Biochemist: The target is the small subunit of 3-isopropylmalate dehydratase: MKGKVWKFGDDVDTDAVIPGRYLIMNTPEELAAHAFEGVRPEFPKKVQENDIIVAGNNFGCGSSREHAPLALKGTKIGCVIAKSFARIFFRNAINIGVPLMECPDTDRIDDGDTLEVDLATGVIKNITKGEQYQATPLPDFVRGIVNSGGLIEYAKKMVE

The starting design is a 63-residue minibinder: MMEKILDLALELIVKEGDLEYKEILLEILAEHIEKYSGEISDEKKQELMKRVNEGIKEVREQQ

The two are predicted to dock like this:
Amino acid sequence: MKGKVWKFGDDVDTDAVIPGRYLIMNTPEELAAHAFEGVRPEFPKKVQENDIIVAGNNFGCGSSREHAPLALKGTKIGCVIAKSFARIFFRNAINIGVPLMECPDTDRIDDGDTLEVDLATGVIKNITKGEQYQATPLPDFVRGIVNSGGLIEYAKKMVE
Amino acid sequence: MMEKILDLALELIVKEGDLEYKEILLEILAEHIEKYSGEISDEKKQELMKRVNEGIKEVREQQ
């Protein structure tokens, strides 16, 4: 995919992704309208399909609420690239269908850069800077689960 | 039938899941078994949860 970078720092918690006052909402579309509203109010207004979130360590920390990856799914972003993810956020994102990649070089990527990302190989091309980075891709089986929108959706496709 | 889907999901995780991700995938399956407990028999639920928990234990022993 190819899209613009929305750059964040370390320890982006689930409240930053979706403020607690919106947790009564249950659909990706409702939640997406408020994603990052408290820290980047322009994000829900300007985010485009296949845009890329780039962050530092421990993305998705804080509470275990599924509303955070659900909000991101509703924005139709292409993936989240971070140095590391909180374990429970990582698990919820896989089962909701939000692609994630770990990359040690996210400090080299600036807000507003254009990236071309290959989820299968983990190759990240920074078109803006003429640079390339290698992320850790999810294995094919896990990517299949993400692409299906979760484990059950994946298994349903295998039943005749 | 949800029982067949949950059985298949378990088989796929055991067969295809990379060791690094297998514990997380089994945890996801456990959540689904609870979520869909009203659509499966109590006997099937107990069988599936036993197999999931055994799978998690095996993954932890291989690390």

Where does it sit?

Structural biologist: Its first two helices cover a hydrophobic target patch including Phe90, Phe141, Ile145, Leu151 and Ile152, bordered by Arg87, Arg91 and Asn95. Residues numbered above 63 are the target's, and all mutations are the binder's. Every structure and outcome here is a prediction, untested by experiment.

Biochemist: The first step makes L12M, E27Y, L29W and H32Y. Leu12 touches Phe141 and Tyr154, Glu27 pairs with Arg87 and Arg91, Leu29 meets Leu151, and His32 hydrogen-bonds to Asn95. Is that predicted to improve on the starting baseline?

Structural biologist: No, it is a large setback, with no reliable pose. Lost salt bridges or added bulk could be responsible.

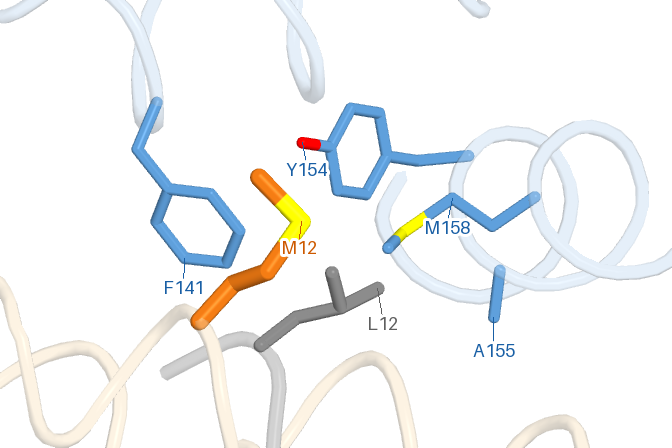
L12M near Phe141 and Tyr154, with the old side chain gray, the new one orange and target residues blue. Each close-up shows one of several predicted models, with close polar atoms joined by dashes; the discussion ignores those that don't recur across predictions.

Biochemist: Leu8 rests on Met158, while Ile13, Glu16 and Leu25 gather around Phe141. Do L8I, I13D, E16T and L25A weaken predicted binding?

Structural biologist: Yes, severely, and the binder's placement becomes uncertain. Aspartate brings charge to a greasy surface and alanine removes packing, both plausible costs.

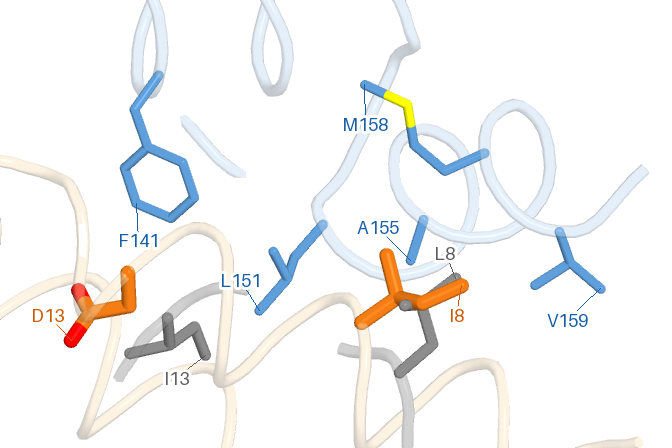
L8I and I13D with target Phe141, Leu151 and Met158.

Biochemist: Ala9 and Ile28 contact Leu151, Leu12 contacts Phe141, and Tyr21 lies against Phe90 and Val142. Would A9V, L12F, Y21F and I28W hurt the modelled grip?

Structural biologist: Yes, badly. No convincing complex forms, perhaps because enlarging positions 9, 12 and 28 crowds the interface.

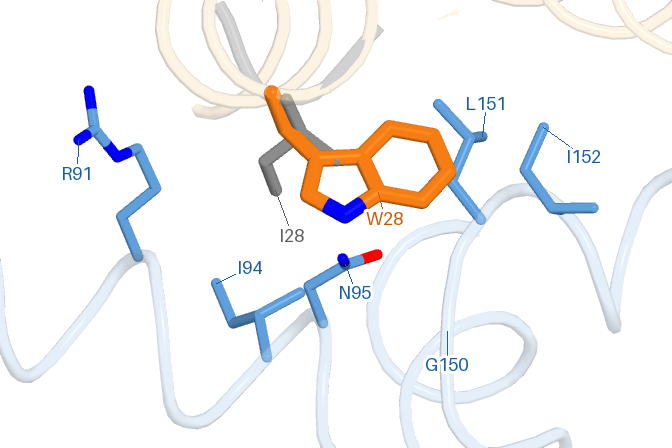
I28W laid onto the baseline pose, near target Arg91, Asn95 and Leu151.

Biochemist: Tell me plainly whether L12V with E27Y helps or harms, given Leu12's aromatic neighbors and Glu27's arginine partners.

Structural biologist: It harms predicted binding greatly, leaving no dependable pose. Valine is shorter and suits helices less, while tyrosine cannot form salt bridges. Either could matter.

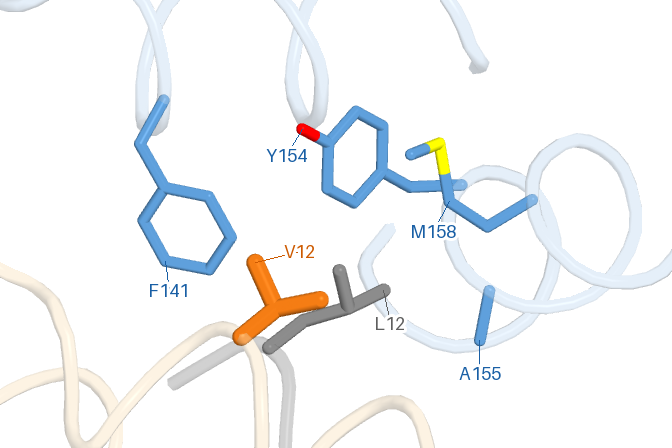
L12V beside target Phe141 and Tyr154.

Biochemist: Leu8 touches Met158, and Glu31 pairs with Arg91 but sits near the target's like-charged Glu66. Would L8F with E31T be worth keeping?

Structural biologist: Not especially. Predicted binding barely changes, so the baseline stays. Phe8 additionally reaches Val159, while Thr31 gives up both attraction and repulsion, which may cancel.

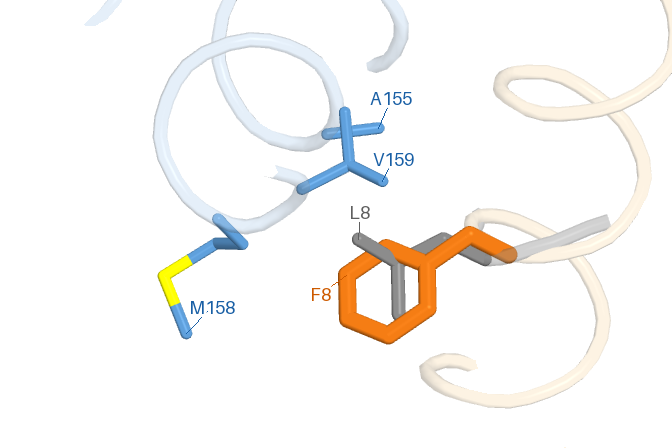
L8F beside target Met158 and Val159.

Biochemist: Leu25 covers Phe141 and Ile145, and Leu29 covers Leu151. Are L25I and L29V an improvement?

Structural biologist: No, the prediction is far worse, without a settled pose. Both stay hydrophobic, so shape probably matters: branching next to the backbone alters packing and is less favorable in a helix.

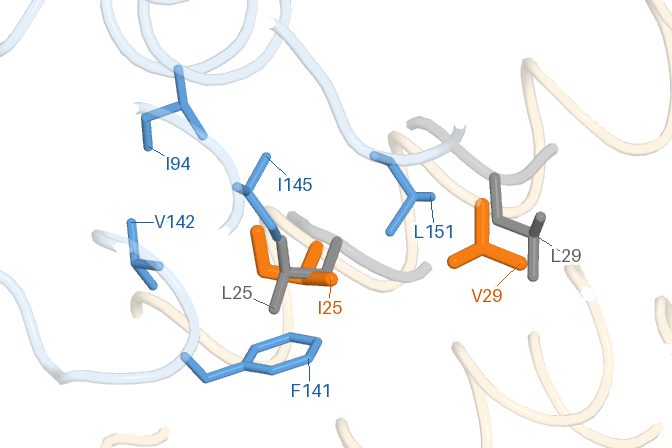
L25I and L29V facing target Phe141, Ile145 and Leu151.

Biochemist: Do L8G, Y21R, E27S and L29E weaken binding? The originals contact Met158, Phe90, the arginines and Leu151, respectively.

Structural biologist: Yes, drastically in the prediction, which cannot place the binder reliably. Charges replace hydrophobic contacts, salt bridges go, and glycine may loosen the first helix.

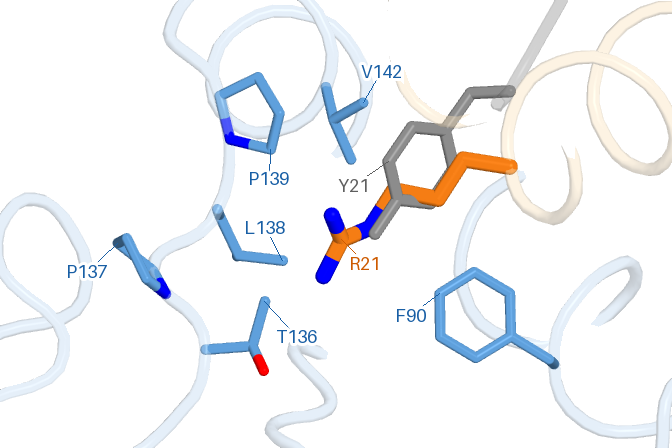
Y21R near target Phe90, Pro139 and Val142.

Biochemist: Ile24 leans on Phe90 and Arg91, close to Glu27's salt bridges. Would I24V with E27P hurt the grip?

Structural biologist: Yes, the predicted loss is large and the docking doubtful. Proline removes the charge and probably disrupts the second helix, though valine's shorter reach may contribute.

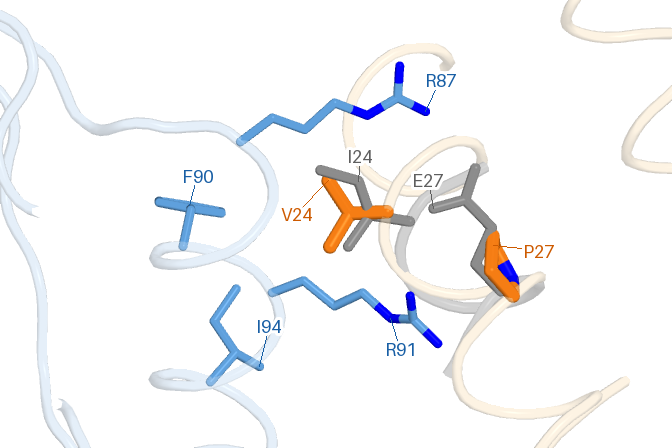
I24V and E27P beside target Arg87, Phe90 and Arg91.

Biochemist: Gly17 grazes Phe141, Glu27 holds the arginines, and Ile28 and His32 meet Asn95. Do G17F, E27D, I28H and H32N help or harm?

Structural biologist: They harm the prediction greatly, and no clear pose remains. The loop may need glycine's flexibility, or polar histidine may fit poorly against Leu151.

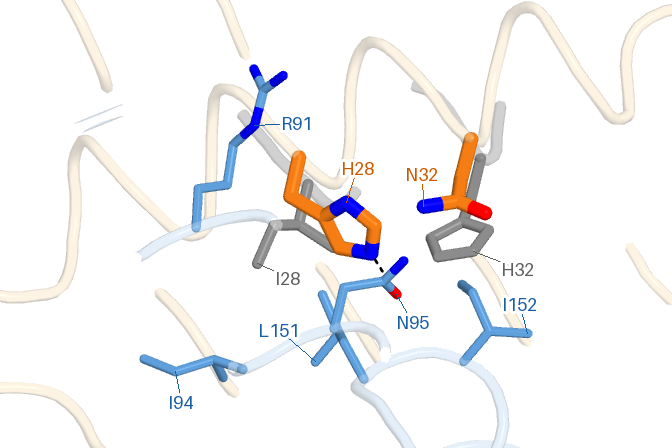
I28H and H32N near target Asn95, Leu151 and Ile152.

Biochemist: Leu12 and Glu16 both touch Phe141, and Leu12 also touches Tyr154. Are L12A and E16M worth adopting?

Structural biologist: No, predicted binding declines. Both still meet Phe141, but Ala12 trades Tyr154 for Met158. Alanine may underfill that space.

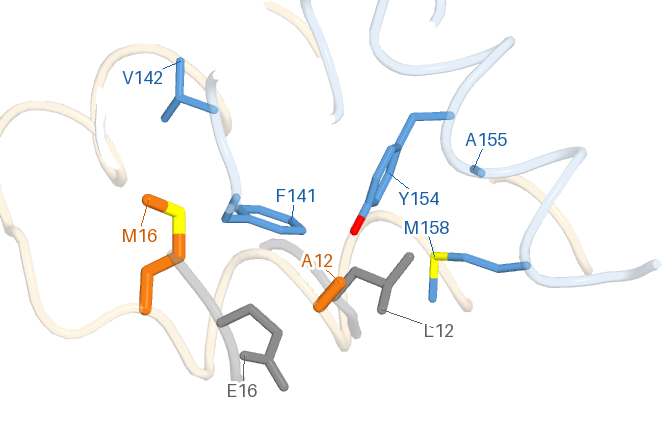
L12A and E16M around target Phe141, Tyr154 and Met158.

Biochemist: Now E16M comes with E20F, E23D and E31L. Glu16 touches Phe141, Glu20 has no steady partner, Glu23 pairs with Arg87, and Glu31 lies between Arg91 and Glu66. Is that an improvement?

Structural biologist: Yes, a predicted improvement, and this becomes the baseline. Met16 stays on Phe141, Phe20 gains Phe90, and Asp23 keeps its salt bridge. Leu31 only brushes Arg91 but avoids the Glu66 repulsion. Wider hydrophobic coverage probably helps, though no single mutation can be credited.

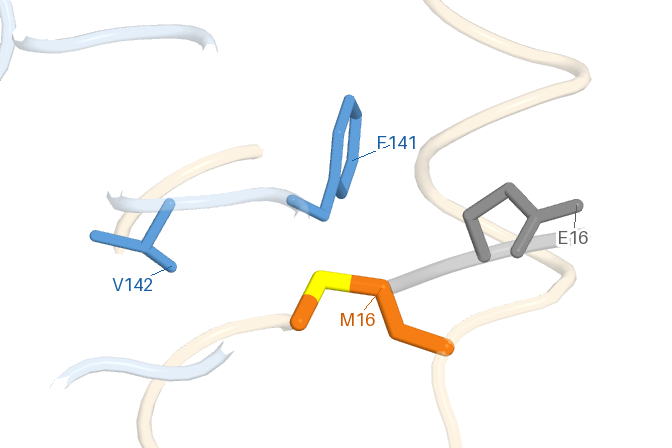
E16M beside target Phe141 and Val142.

Biochemist: In this baseline, Lys4 touches Val159, and His32 bonds to Asn95 while resting on Ile152. Do K4E and H32E weaken binding?

Structural biologist: No, they are predicted to strengthen it, and both carry forward. Glu32 preserves histidine's contacts, Glu4 has no lasting partner, and Glu27 now also packs against Arg91. These contacts don't clearly explain the gain.

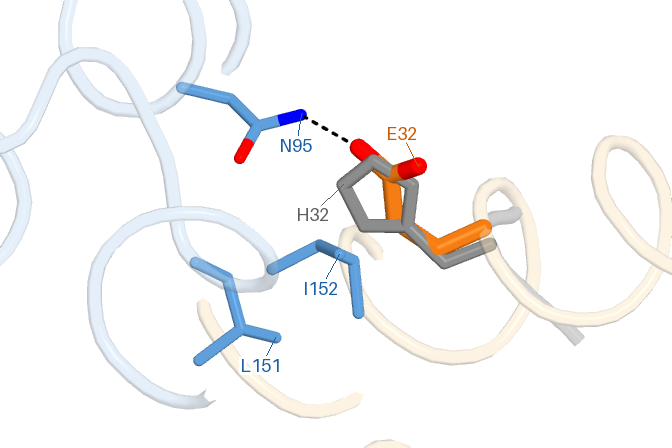
H32E beside target Asn95 and Ile152.

Biochemist: Would L25A, E27M, L31I and E32K hurt the grip? Leu25 meets Phe141 and Ile145, Glu27 both arginines, Leu31 barely Arg91, and Glu32 Asn95.

Structural biologist: Yes, predicted binding falls sharply, with no trustworthy pose. Less packing and the loss of two acids near an arginine-bearing edge are likely causes.

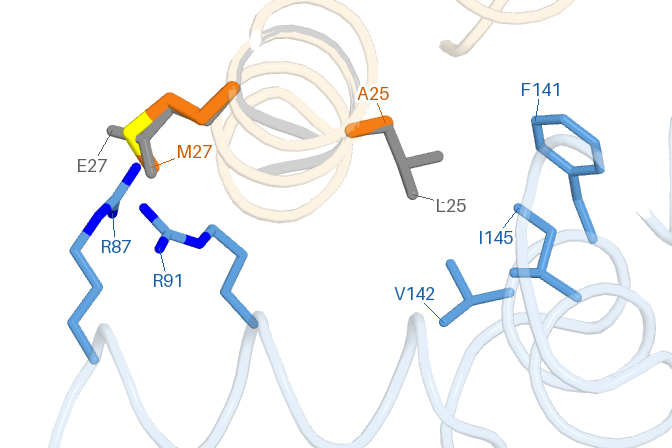
L25A and E27M laid onto the baseline pose, near target Arg87, Arg91 and Phe141.

Biochemist: Met2 touches Ile152, Met16 and Leu25 share Phe141, and Glu27 bridges the arginines. Do M2Q, M16L, L25M and E27F help or harm?

Structural biologist: They do major harm in the prediction, leaving the pose unresolved. Positions 16 and 25 stay greasy, so I suspect the missing salt bridges, without excluding a poor fit.

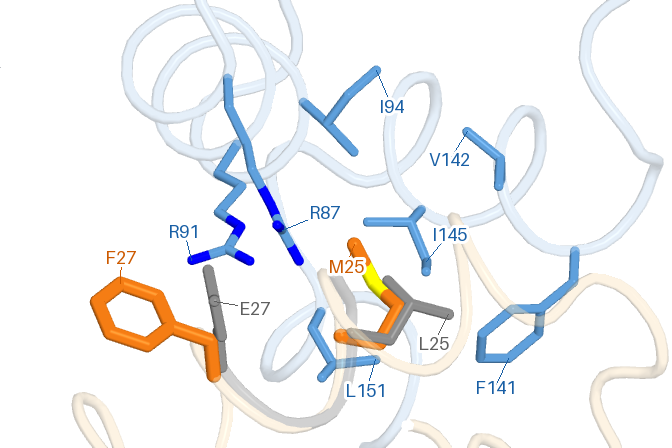
L25M and E27F near target Arg87, Arg91, Phe141 and Ile145.

Biochemist: Leu8 contacts Met158, Met16 and Leu25 contact Phe141, and Glu32 bonds to Asn95. Would L8Y, M16R, L25N and E32L be worth keeping?

Structural biologist: No, modelled binding drops steeply and the placement is unreliable. Polar groups now face Phe141, and leucine's side chain cannot hydrogen-bond, so the chemistry looks mismatched.

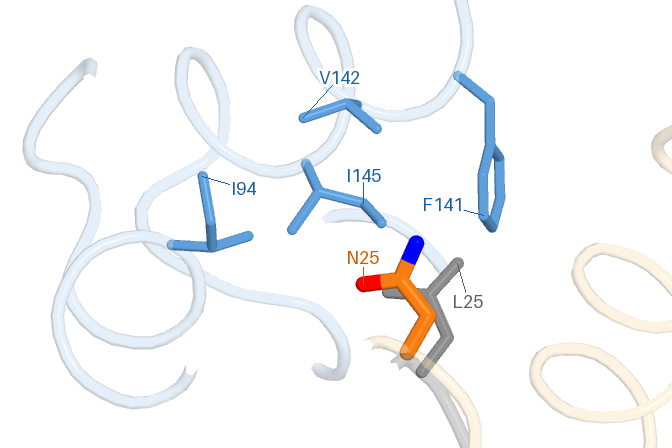
L25N facing target Phe141 and Ile145.

Biochemist: Are M2Q, L6A, L25F and L31F an improvement? Met2 and, faintly, Leu6 touch Ile152, Leu25 covers Phe141 and Ile145, and Leu31 skims Arg91.

Structural biologist: No, the prediction is much worse, although a pose survives. Phe25 adds Ile94, but Gln2 and Ala6 leave Ile152 and Phe31 loses contact. The larger ring may shift the helix, or uncovering Ile152 may be costly.

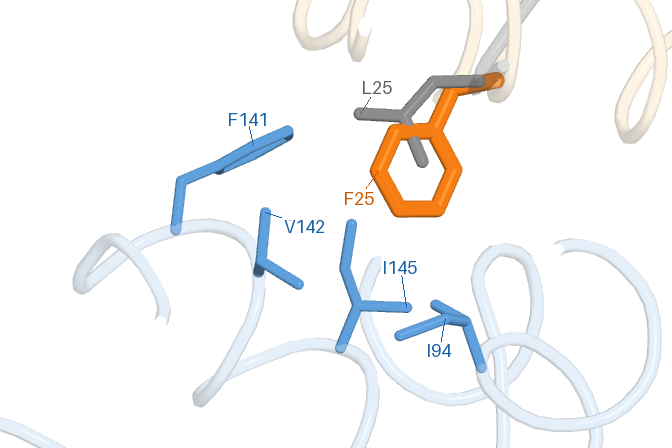
L25F among target Ile94, Phe141 and Ile145.

Biochemist: Met1 has no steady partner, Ile5 touches Ile152, Ala155 and Lys156, Leu12 sits by Phe141, and Tyr21 by Phe90. Do M1R, I5V, L12M and Y21F weaken binding?

Structural biologist: No, predicted binding looks unaffected, and the baseline stands. Arg1 stays free, Val5 and Phe21 retain their predecessors' contacts, and Met12 keeps Phe141 and Tyr154. Tyrosine's hydroxyl seems dispensable.

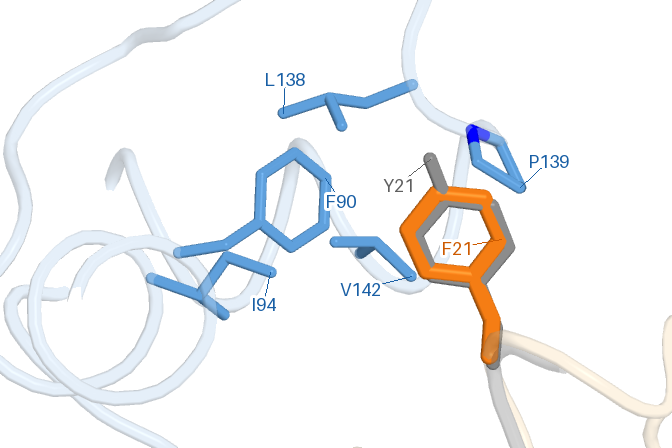
Y21F against target Phe90, Leu138, Pro139 and Val142.

Biochemist: Which design is best overall?

Structural biologist: The one carrying K4E, E16M, E20F, E23D, E31L and H32E, predicted to be far better than the start, with a confident interface: MMEEILDLALELIVKMGDLFYKDILLEILALEIEKYSGEISDEKKQELMKRVNEGIKEVREQQ

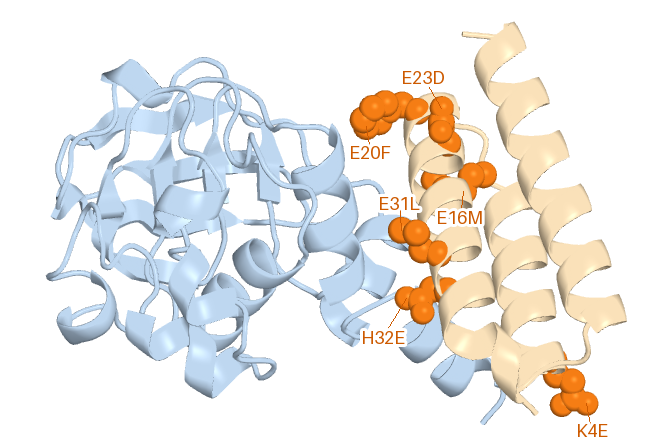
The final complex, with the target pale blue, the binder pale orange and changed side chains as orange spheres.

Biochemist: What does this target want from a binder?

Structural biologist: The predictions favor a closely fitted hydrophobic face: leucine or methionine at 12, leucine at 25 and 29, and isoleucine at 13, 24 and 28, covering the target from Arg91 across Phe141 and Leu151. Around Phe90 they favor an aromatic ring at 21, probably joined by another at 20, with methionine at 16 on Phe141. At the polar edge, they favor acids at 23 and 27 for the arginines and glutamate at 32 for Asn95.

They disfavor charge in the hydrophobic center, shrinking position 12, and proline within a helix. Every variant replacing Leu25 or Glu27 fares far worse, though always alongside other mutations, so keeping those two is a well-supported inference rather than an isolated result.